A leucine exposed on a helix of the target, an L7Ae/L30e/S12e/Gadd45 family ribosomal protein from Pumilibacter, marks the place where the CDR1 and CDR3 loops of a 115-residue nanobody converge. Every structure and outcome described here comes from computation, so experiments might show different effects on binding.

The target sequence is: MRRDKAETLIGFAVKAAKTVFGADTLERAKTRYYVIIVCKTASGNTLKKITEIAAQKKTPVIVAENELQYTVGRKNCKVIAITDRQMSEAIMDNLGENYHLINSEVM

The starting nanobody is: EVQLVESGGGLVQAGESLRLSCAASGSLEYLLIMGWYRQPPGKQREGVAAIWSTGSTKYAESVKGRFAISKANAKNTVYLQMNSLRPEDTAVYYCKVEGVKGTYWGQGTQVTVSS

This is the structural model for those sequences.
């Protein structure tokens, strides 16, 4: 059994209440968020909405190959945003093979 | 699926300009970032310029002030205007697009700058 470090860190953010769940909630939220994590299995409408939100807020996006519901302990969760800058940076710096950061690598 | 068609490469003299184009087609509503990368002879591929869907841009330090990235949203096309070209800019230039459904690369276009 292999544990992904990013999954552990996401779990910490959930326990610390530094998260927002779901695309509709993210769209309405006034809280700053620093990374959005979306399952690749999310609906086309959800993926389109996340694309629009991320572009407007200039927020990095991580695409998860695995279902988030087990990592966050929340049934049918396809989208989560992290509202703490340091936790977000730690997650992005520790991505395993099942998590893909959509970002420019231009210096 | 997304297809990318690059154009505009060629052979030029130092100090001259070129404009690269990358036209994207297919399922484009999921794209976040478009950019240009280059691979100089015998070196690793490196980022050159990127533009977010909002119009925000980022440049490699070596090209700032000389290169400009822009996009024509109606045509789903990104451009790289390359001014004051130097022999060190010689490389294969690749268009890259990134979105929530995947990452896509063009096949590359050669830019050669002679002294």

Residues are numbered sequentially along each chain, not by an antibody scheme. The leucine is target L47, and its helix also presents G44, K48, T51, A54 and A55. Beside it lie strands bearing V61 and I102, and the C-terminal tail, N103 to M107. At the start, the nanobody's CDR1 spans helix and tail, CDR2 reaches A55 and the tail, and CDR3 meets L47 and I102. Each mutant is built from the best design so far, called the template, and compared with it. All substitutions are in the binder.

## Y30H/S53E/T54H

In the template, binder Y30 lies against target G44, L47 and K48, while binder S53 grazes target A55 and T54 rests on it. The triple mutant ranks lower. It has no reliable predicted placement on the target. A smaller ring at position 30 may cover the helix less well, or the larger CDR2 side chains may fit poorly near A55, but these effects cannot be separated.

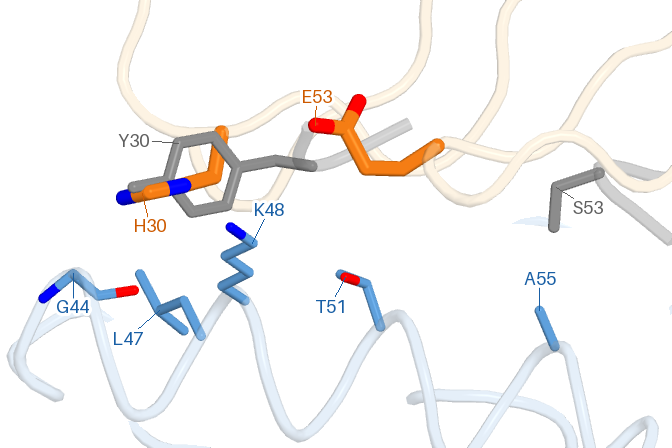
Y30H and S53E near target G44, L47, K48, T51 and A55, with old side chains in gray, new ones in orange and target residues in blue. Dashes in these pictures mark polar contacts in a single prediction; a bond that most other predictions lack is treated as absent in the text.

## E98V

Binder E98, in CDR3, makes only light contact with target L101, I102 and N103. Valine here ranks far lower, and the complex no longer takes a well-defined arrangement. Such faint contacts do not explain so large a loss. The glutamate may support the loop's shape or supply useful polarity at the edge of the strand.

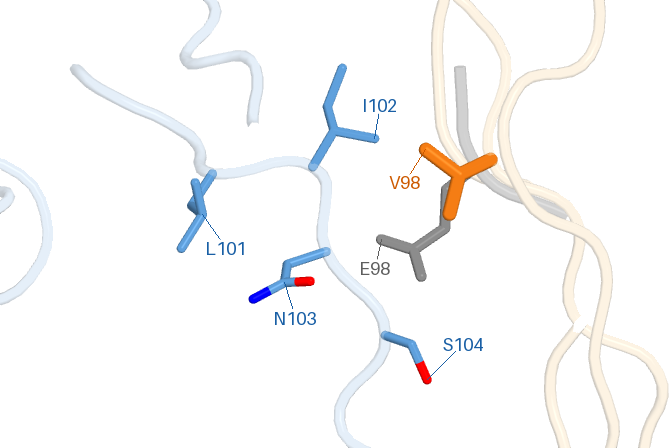
E98V, laid onto the template's pose, with target L101, I102, N103 and S104.

## Y59M

Binder Y59, in CDR2, just brushes target V106. With methionine in its place, the mutant ranks level with the template, which is retained. The new side chain touches V106 just as lightly, suggesting that the aromatic ring adds little to the interface.

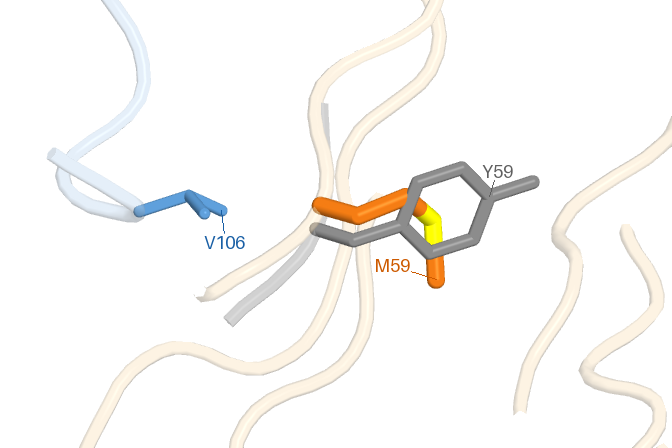
Y59M beside target V106.

## T54I

This substitution removes the hydroxyl of binder T54, which sits against target A55 near the end of the helix. The mutant ranks lower, and its position on the target is uncertain. Helix ends expose backbone carbonyls, so a purely hydrocarbon side chain may be a poorer neighbor here than a small polar one.

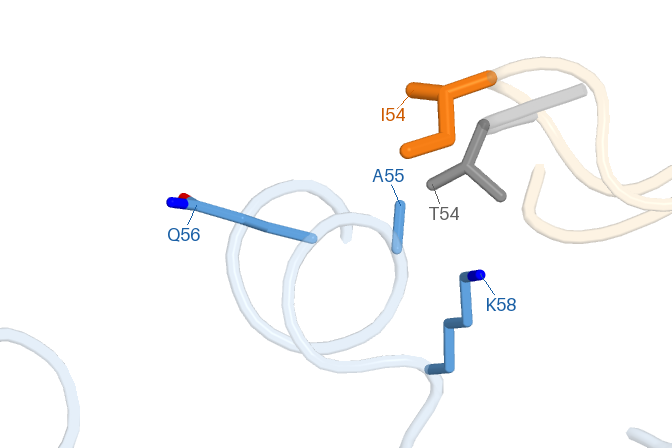
T54I, laid onto the template's pose, with target A55, Q56 and K58.

## L31F

Binder L31, in CDR1, has only a glancing contact with target T51. Phenylalanine ranks lower and yields no dependable model of the complex. The original contact offers little explanation, though a bulky ring could disturb the loop that positions the neighboring Y30 and L32.

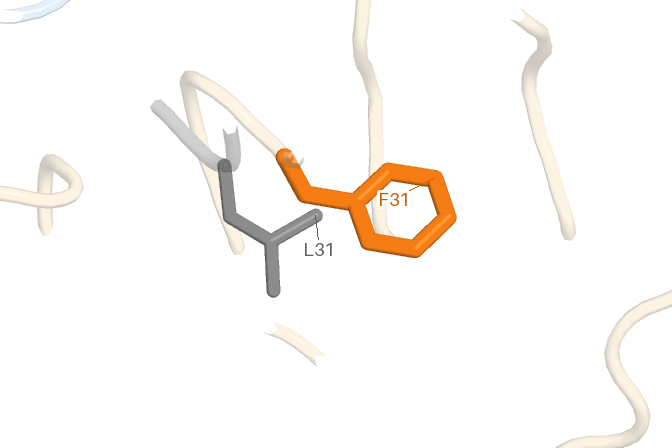
L31F, with no target residue close enough to be drawn.

## L32N

Binder L32 nestles among target T51, A54 and A55 on the helix and V61 on the adjacent strand. The asparagine mutant ranks far lower, with no trustworthy binding geometry. Asparagine is close to leucine in size, so the likely problem is polarity: its amide would give up water in a largely nonpolar recess with few hydrogen-bond partners.

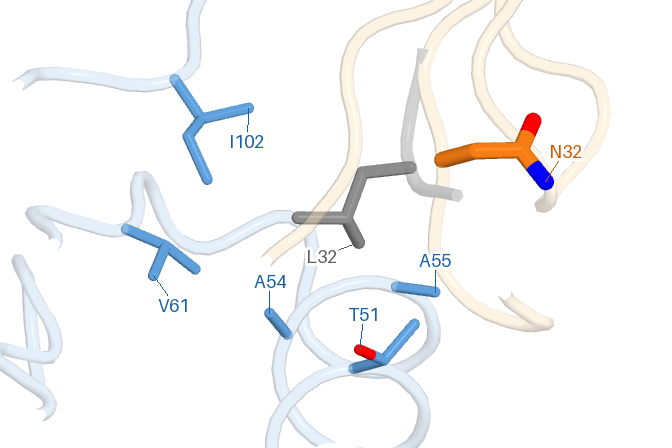
L32N, laid onto the template's pose, with target T51, A54, A55, V61 and I102.

## S53N/K58R/V100P

Of the binder residues replaced, S53 skims target A55, K58 lies along target V106, and V100 presses on target L47 and I102. Together the substitutions rank far lower, and the nanobody finds no settled placement. Proline restricts the backbone and removes an amide hydrogen, which could distort CDR3, although either CDR2 substitution may share the blame.

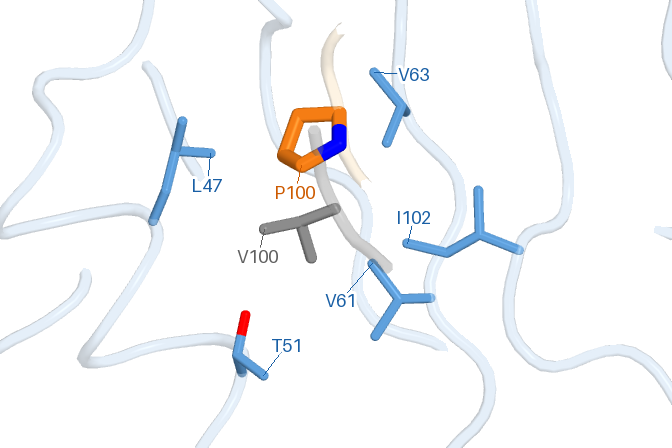
V100P with target L47, T51, V61, V63 and I102.

## K101W

Binder K101, in CDR3, leans on target L47. Tryptophan at this position ranks lower, and the predicted docking becomes unreliable. Although an indole might seem a good partner for leucine, lysine can offer a flexible hydrocarbon stem while keeping its charge in water, a combination that may suit this spot better.

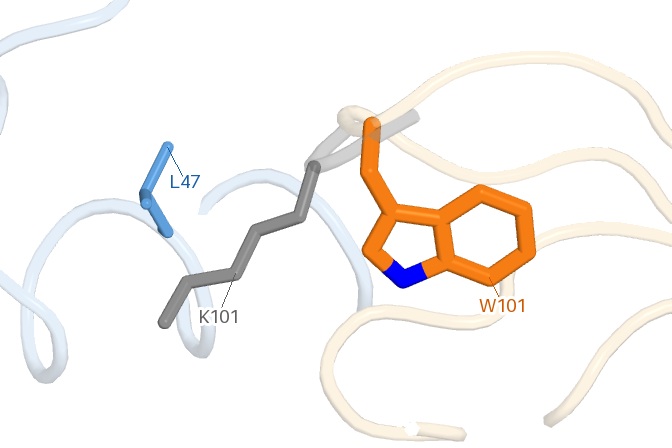
K101W beside target L47.

## V100D

Here an acidic side chain replaces binder V100, which bridges target L47 and I102. The result ranks far lower. No convincing bound arrangement emerges, plausibly because placing a carboxylate between aliphatic residues strips it of water with no compensating charge.

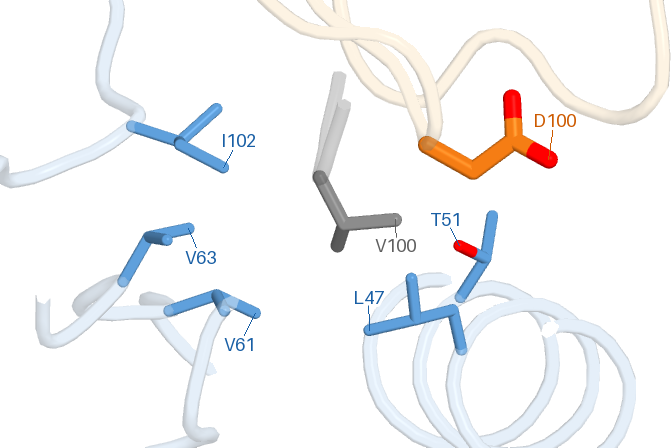
V100D, laid onto the template's pose, with target L47, T51, V61, V63 and I102.

## L32F/T54L/Y59R

Binder L32 occupies the recess formed by target T51, A54, A55 and V61, while binder T54 meets target A55 and Y59 grazes target V106. This combination ranks lower.

F32 keeps no consistent contact with the target, L54 spreads across target T51, E52 and A55, and R59 remains marginal at V106. Elsewhere, binder L31, I33 and V100 gain contacts with target T51, I102 and K40, respectively. Binder I33 and W52 leave target S104, and K101 leaves L47. The nanobody appears to shift, and its new contacts probably do not make up for the vacated recess, though no substitution is isolated.

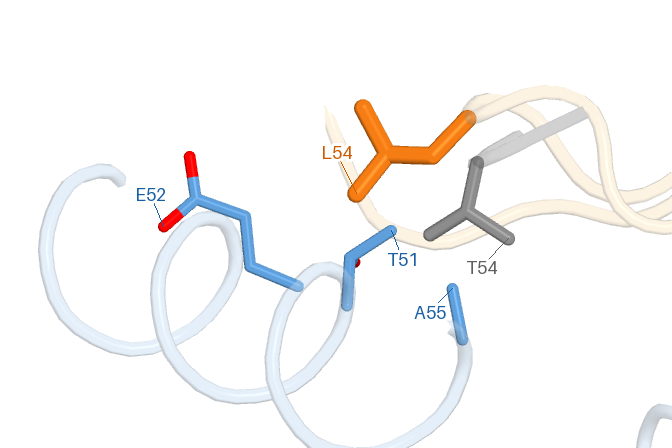
T54L with target T51, E52 and A55, the old binder laid onto the new pose.

## G99S

Binder G99, in CDR3, is only marginally in touch with target I102. The serine mutant ranks higher and becomes the template.

S99 itself still only grazes I102, and the differences appear elsewhere. Binder T57 gains a backbone hydrogen bond to target K58, and binder K96 forms a salt bridge with target E105. Binder V100 moves onto target V63, both V100 and K101 lose target L47, and binder I33 loses target S104. Serine allows fewer backbone conformations than glycine, so it may act indirectly by steadying CDR3 and reseating the nanobody.

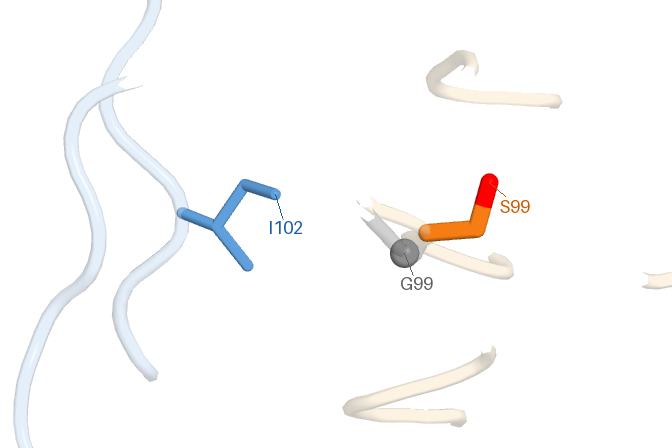
G99S beside target I102.

## L32F

In the new template, binder L32 touches target I102 as well as T51, A54, A55 and V61. Phenylalanine, now introduced alone, ranks far lower, and the complex cannot be modelled with confidence. Taken with L32N, this suggests that the recess selects for both nonpolar character and shape, accepting a branched leucine more readily than a broad, rigid ring.

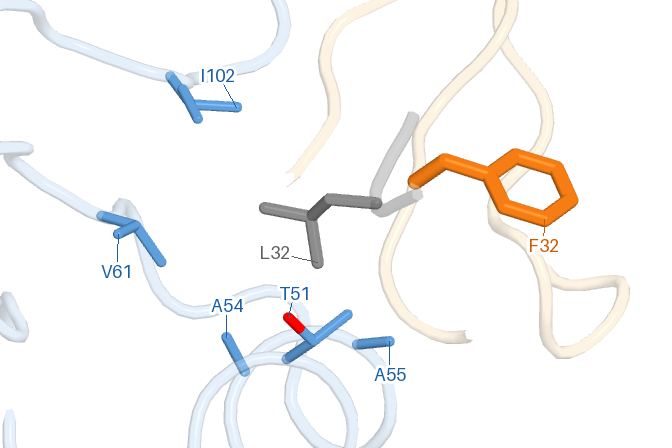
L32F, laid onto the template's pose, with target T51, A54, A55, V61 and I102.

## Y30L/L31F/A50L

Binder Y30 covers target L47 and K48, whereas binder L31 only brushes target T51, and A50 lies at the fringe of target S104 and V106. The mutant ranks far lower.

L30 keeps K48 but loses L47, F31 stays peripheral, and L50 fits against S104 and V106. Binder I33 trades target N103 for S104, and V100 gains target V38 and L47. However, binder Y37 loses target E105, and binder S56 loses a hydrogen bond to target K58. Reduced helix coverage and crowding at the tail are both plausible causes, and L31F was already unfavorable alone.

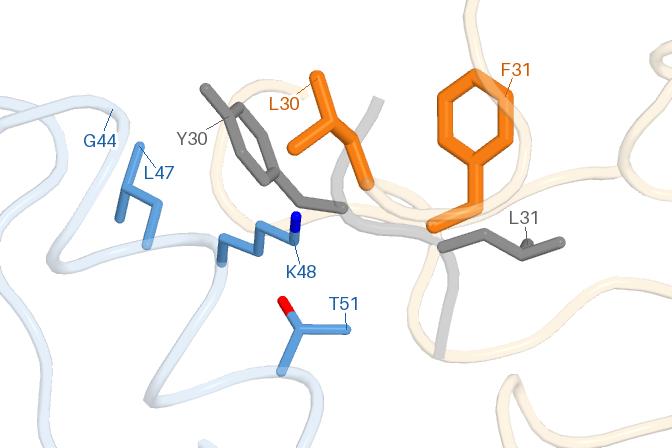
Y30L and L31F with target G44, L47, K48 and T51.

## V100L

Since G99S, binder V100 has rested on target V63. Lengthening it to leucine gives a mutant that ranks higher and takes over as the template. L100 reaches target L47, I50, T51 and V61, while binder I33 loses its contact with target N103. The extra carbon probably lets the side chain fill more of the hydrophobic groove between helix and sheet, consistent with the poor result for aspartate.

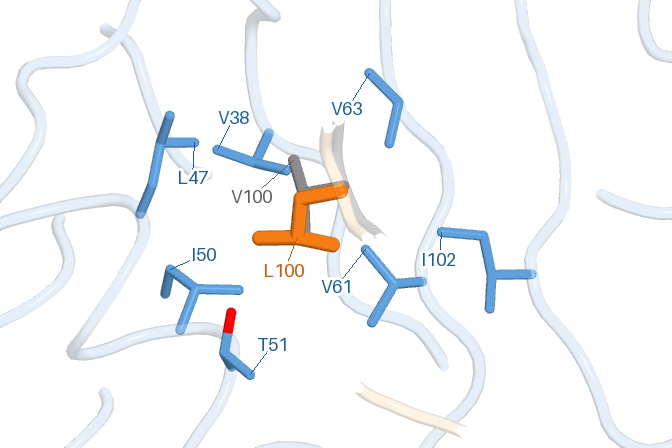
V100L with target V38, L47, I50, T51, V61, V63 and I102.

## T57W

Binder T57, in CDR2, forms a backbone hydrogen bond with target K58. Tryptophan ranks about the same, so the template stays. W57 preserves that bond, although binder S56 loses its own to the same lysine. An interaction made through the main chain would explain why so different a side chain is tolerated.

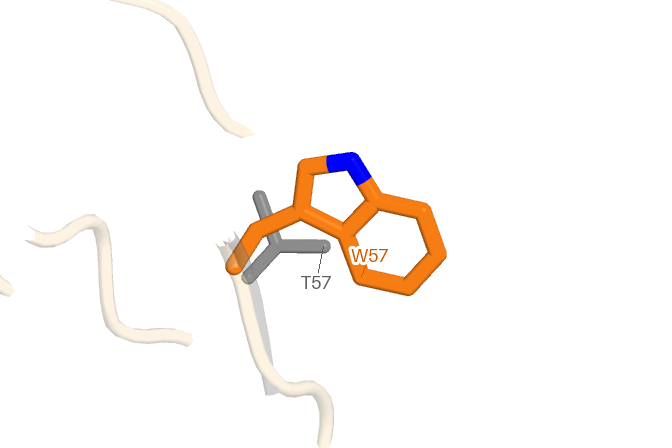
T57W, with no target side chain drawn nearby.

## Y30E/S53N/L100F

Binder Y30 lies over target G44, L47 and K48, S53 skims target A55, and L100 fills the groove lined by target L47, I50, T51 and V61. Replacing all three ranks far lower and leaves the binding mode unresolved. Glutamate could pair with target K48 but would sacrifice the ring's nonpolar surface, and phenylalanine may overfill the groove. The individual contributions, including that of S53N, remain unknown.

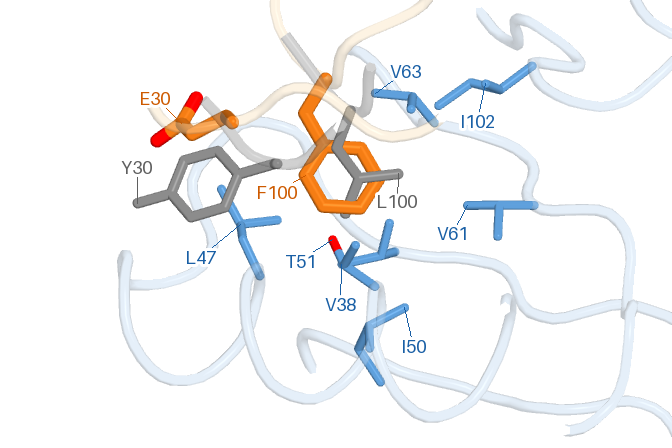
L100F and Y30E with target V38, L47, I50, T51, V61, V63 and I102.

## A50G

The methyl group of binder A50, in CDR2, lightly touches target S104 and V106. Without it, the mutant ranks lower. G50 retains only a faint contact with V106. Binder K58 exchanges its hydrogen bond to the backbone of target V106 for a salt bridge with target E105, and binder L32 gains contact with target T51. Glycine may loosen the surface that supports the tail. Since the mutant containing A50L also fared poorly, alanine may be about the right size.

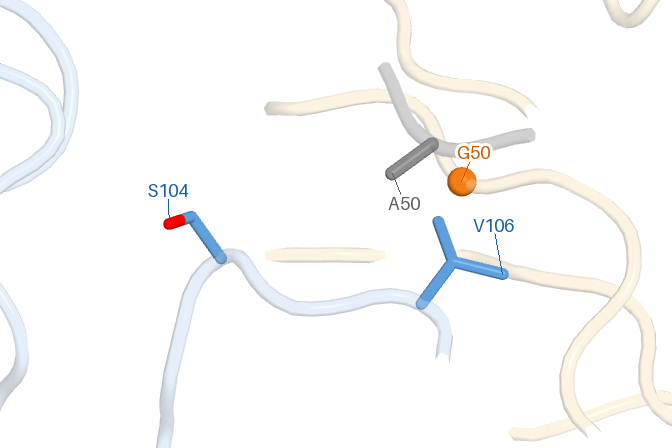
A50G with target S104 and V106.

## I33L/M34T/T54N

Binder I33 now only grazes target I102, N103 and S104, M34 has no lasting target contact, and T54 rests on target A55. This mutant ranks higher and replaces the template.

L33 settles against I102 and S104, and T34 remains out of contact. N54 stays on A55 and adds a hydrogen bond to its backbone. Binder L32 gains target T51, while L100 loses target V61 and S56 loses its bond to target K58. Closer packing at position 33 and a polar partner for the helix end are both reasonable explanations, but no single substitution can be credited.

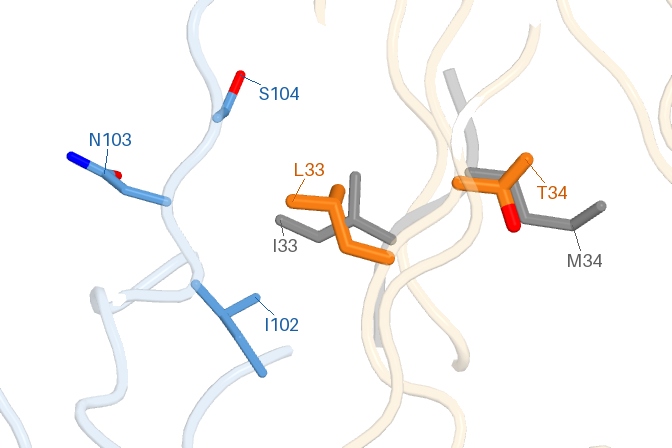
I33L and M34T with target I102, N103 and S104.

## What the target wants from a binder

The best design overall carries I33L/M34T/T54N/G99S/V100L. It ranks far higher than the starting nanobody, and its interface is predicted with confidence.

Its sequence is: EVQLVESGGGLVQAGESLRLSCAASGSLEYLLLTGWYRQPPGKQREGVAAIWSNGSTKYAESVKGRFAISKANAKNTVYLQMNSLRPEDTAVYYCKVESLKGTYWGQGTQVTVSS

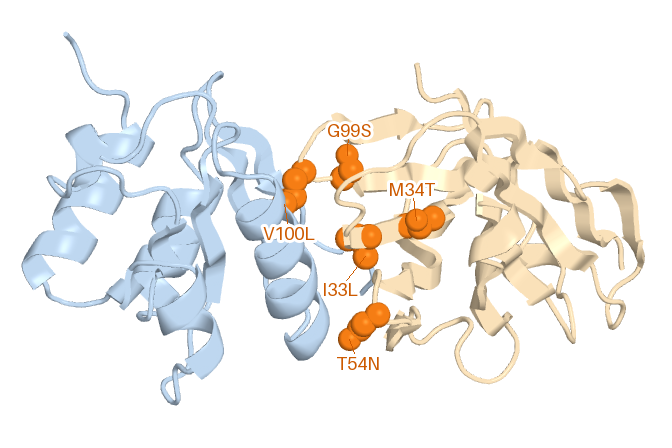
The final complex, with the target in pale blue, the binder in pale orange and side chains that differ from the start as orange spheres.

The predictions favor branched aliphatic side chains in the groove between the target's helix and sheet. Binder L32 fits among target T51, A54, A55, V61 and I102, and binder L100 meets target L47, I50 and T51. Beside them, binder Y30 covers target G44, L47 and K48, and L33 rests on target I102 and S104, although neither position was varied alone.

Around this core, the models favor polar groups that engage the target's backbone. Binder N54 bonds to the main chain of target A55, binder K58 to that of V106, and binder K101 to that of K40. In CDR3, glutamate is preferred to valine at position 98, and serine to glycine at 99, perhaps for their effects on loop shape. Alanine appears to suit position 50, whereas positions 57 and 59 tolerate the side chains tried there alone.

For predicted binding, the substitutions to avoid are a polar or aromatic residue at binder position 32, an acidic one at 100, added hydrocarbon bulk at 54, and large rings at 31 or 101. Proline and phenylalanine at 100 are also suspect, though both were seen only alongside other changes.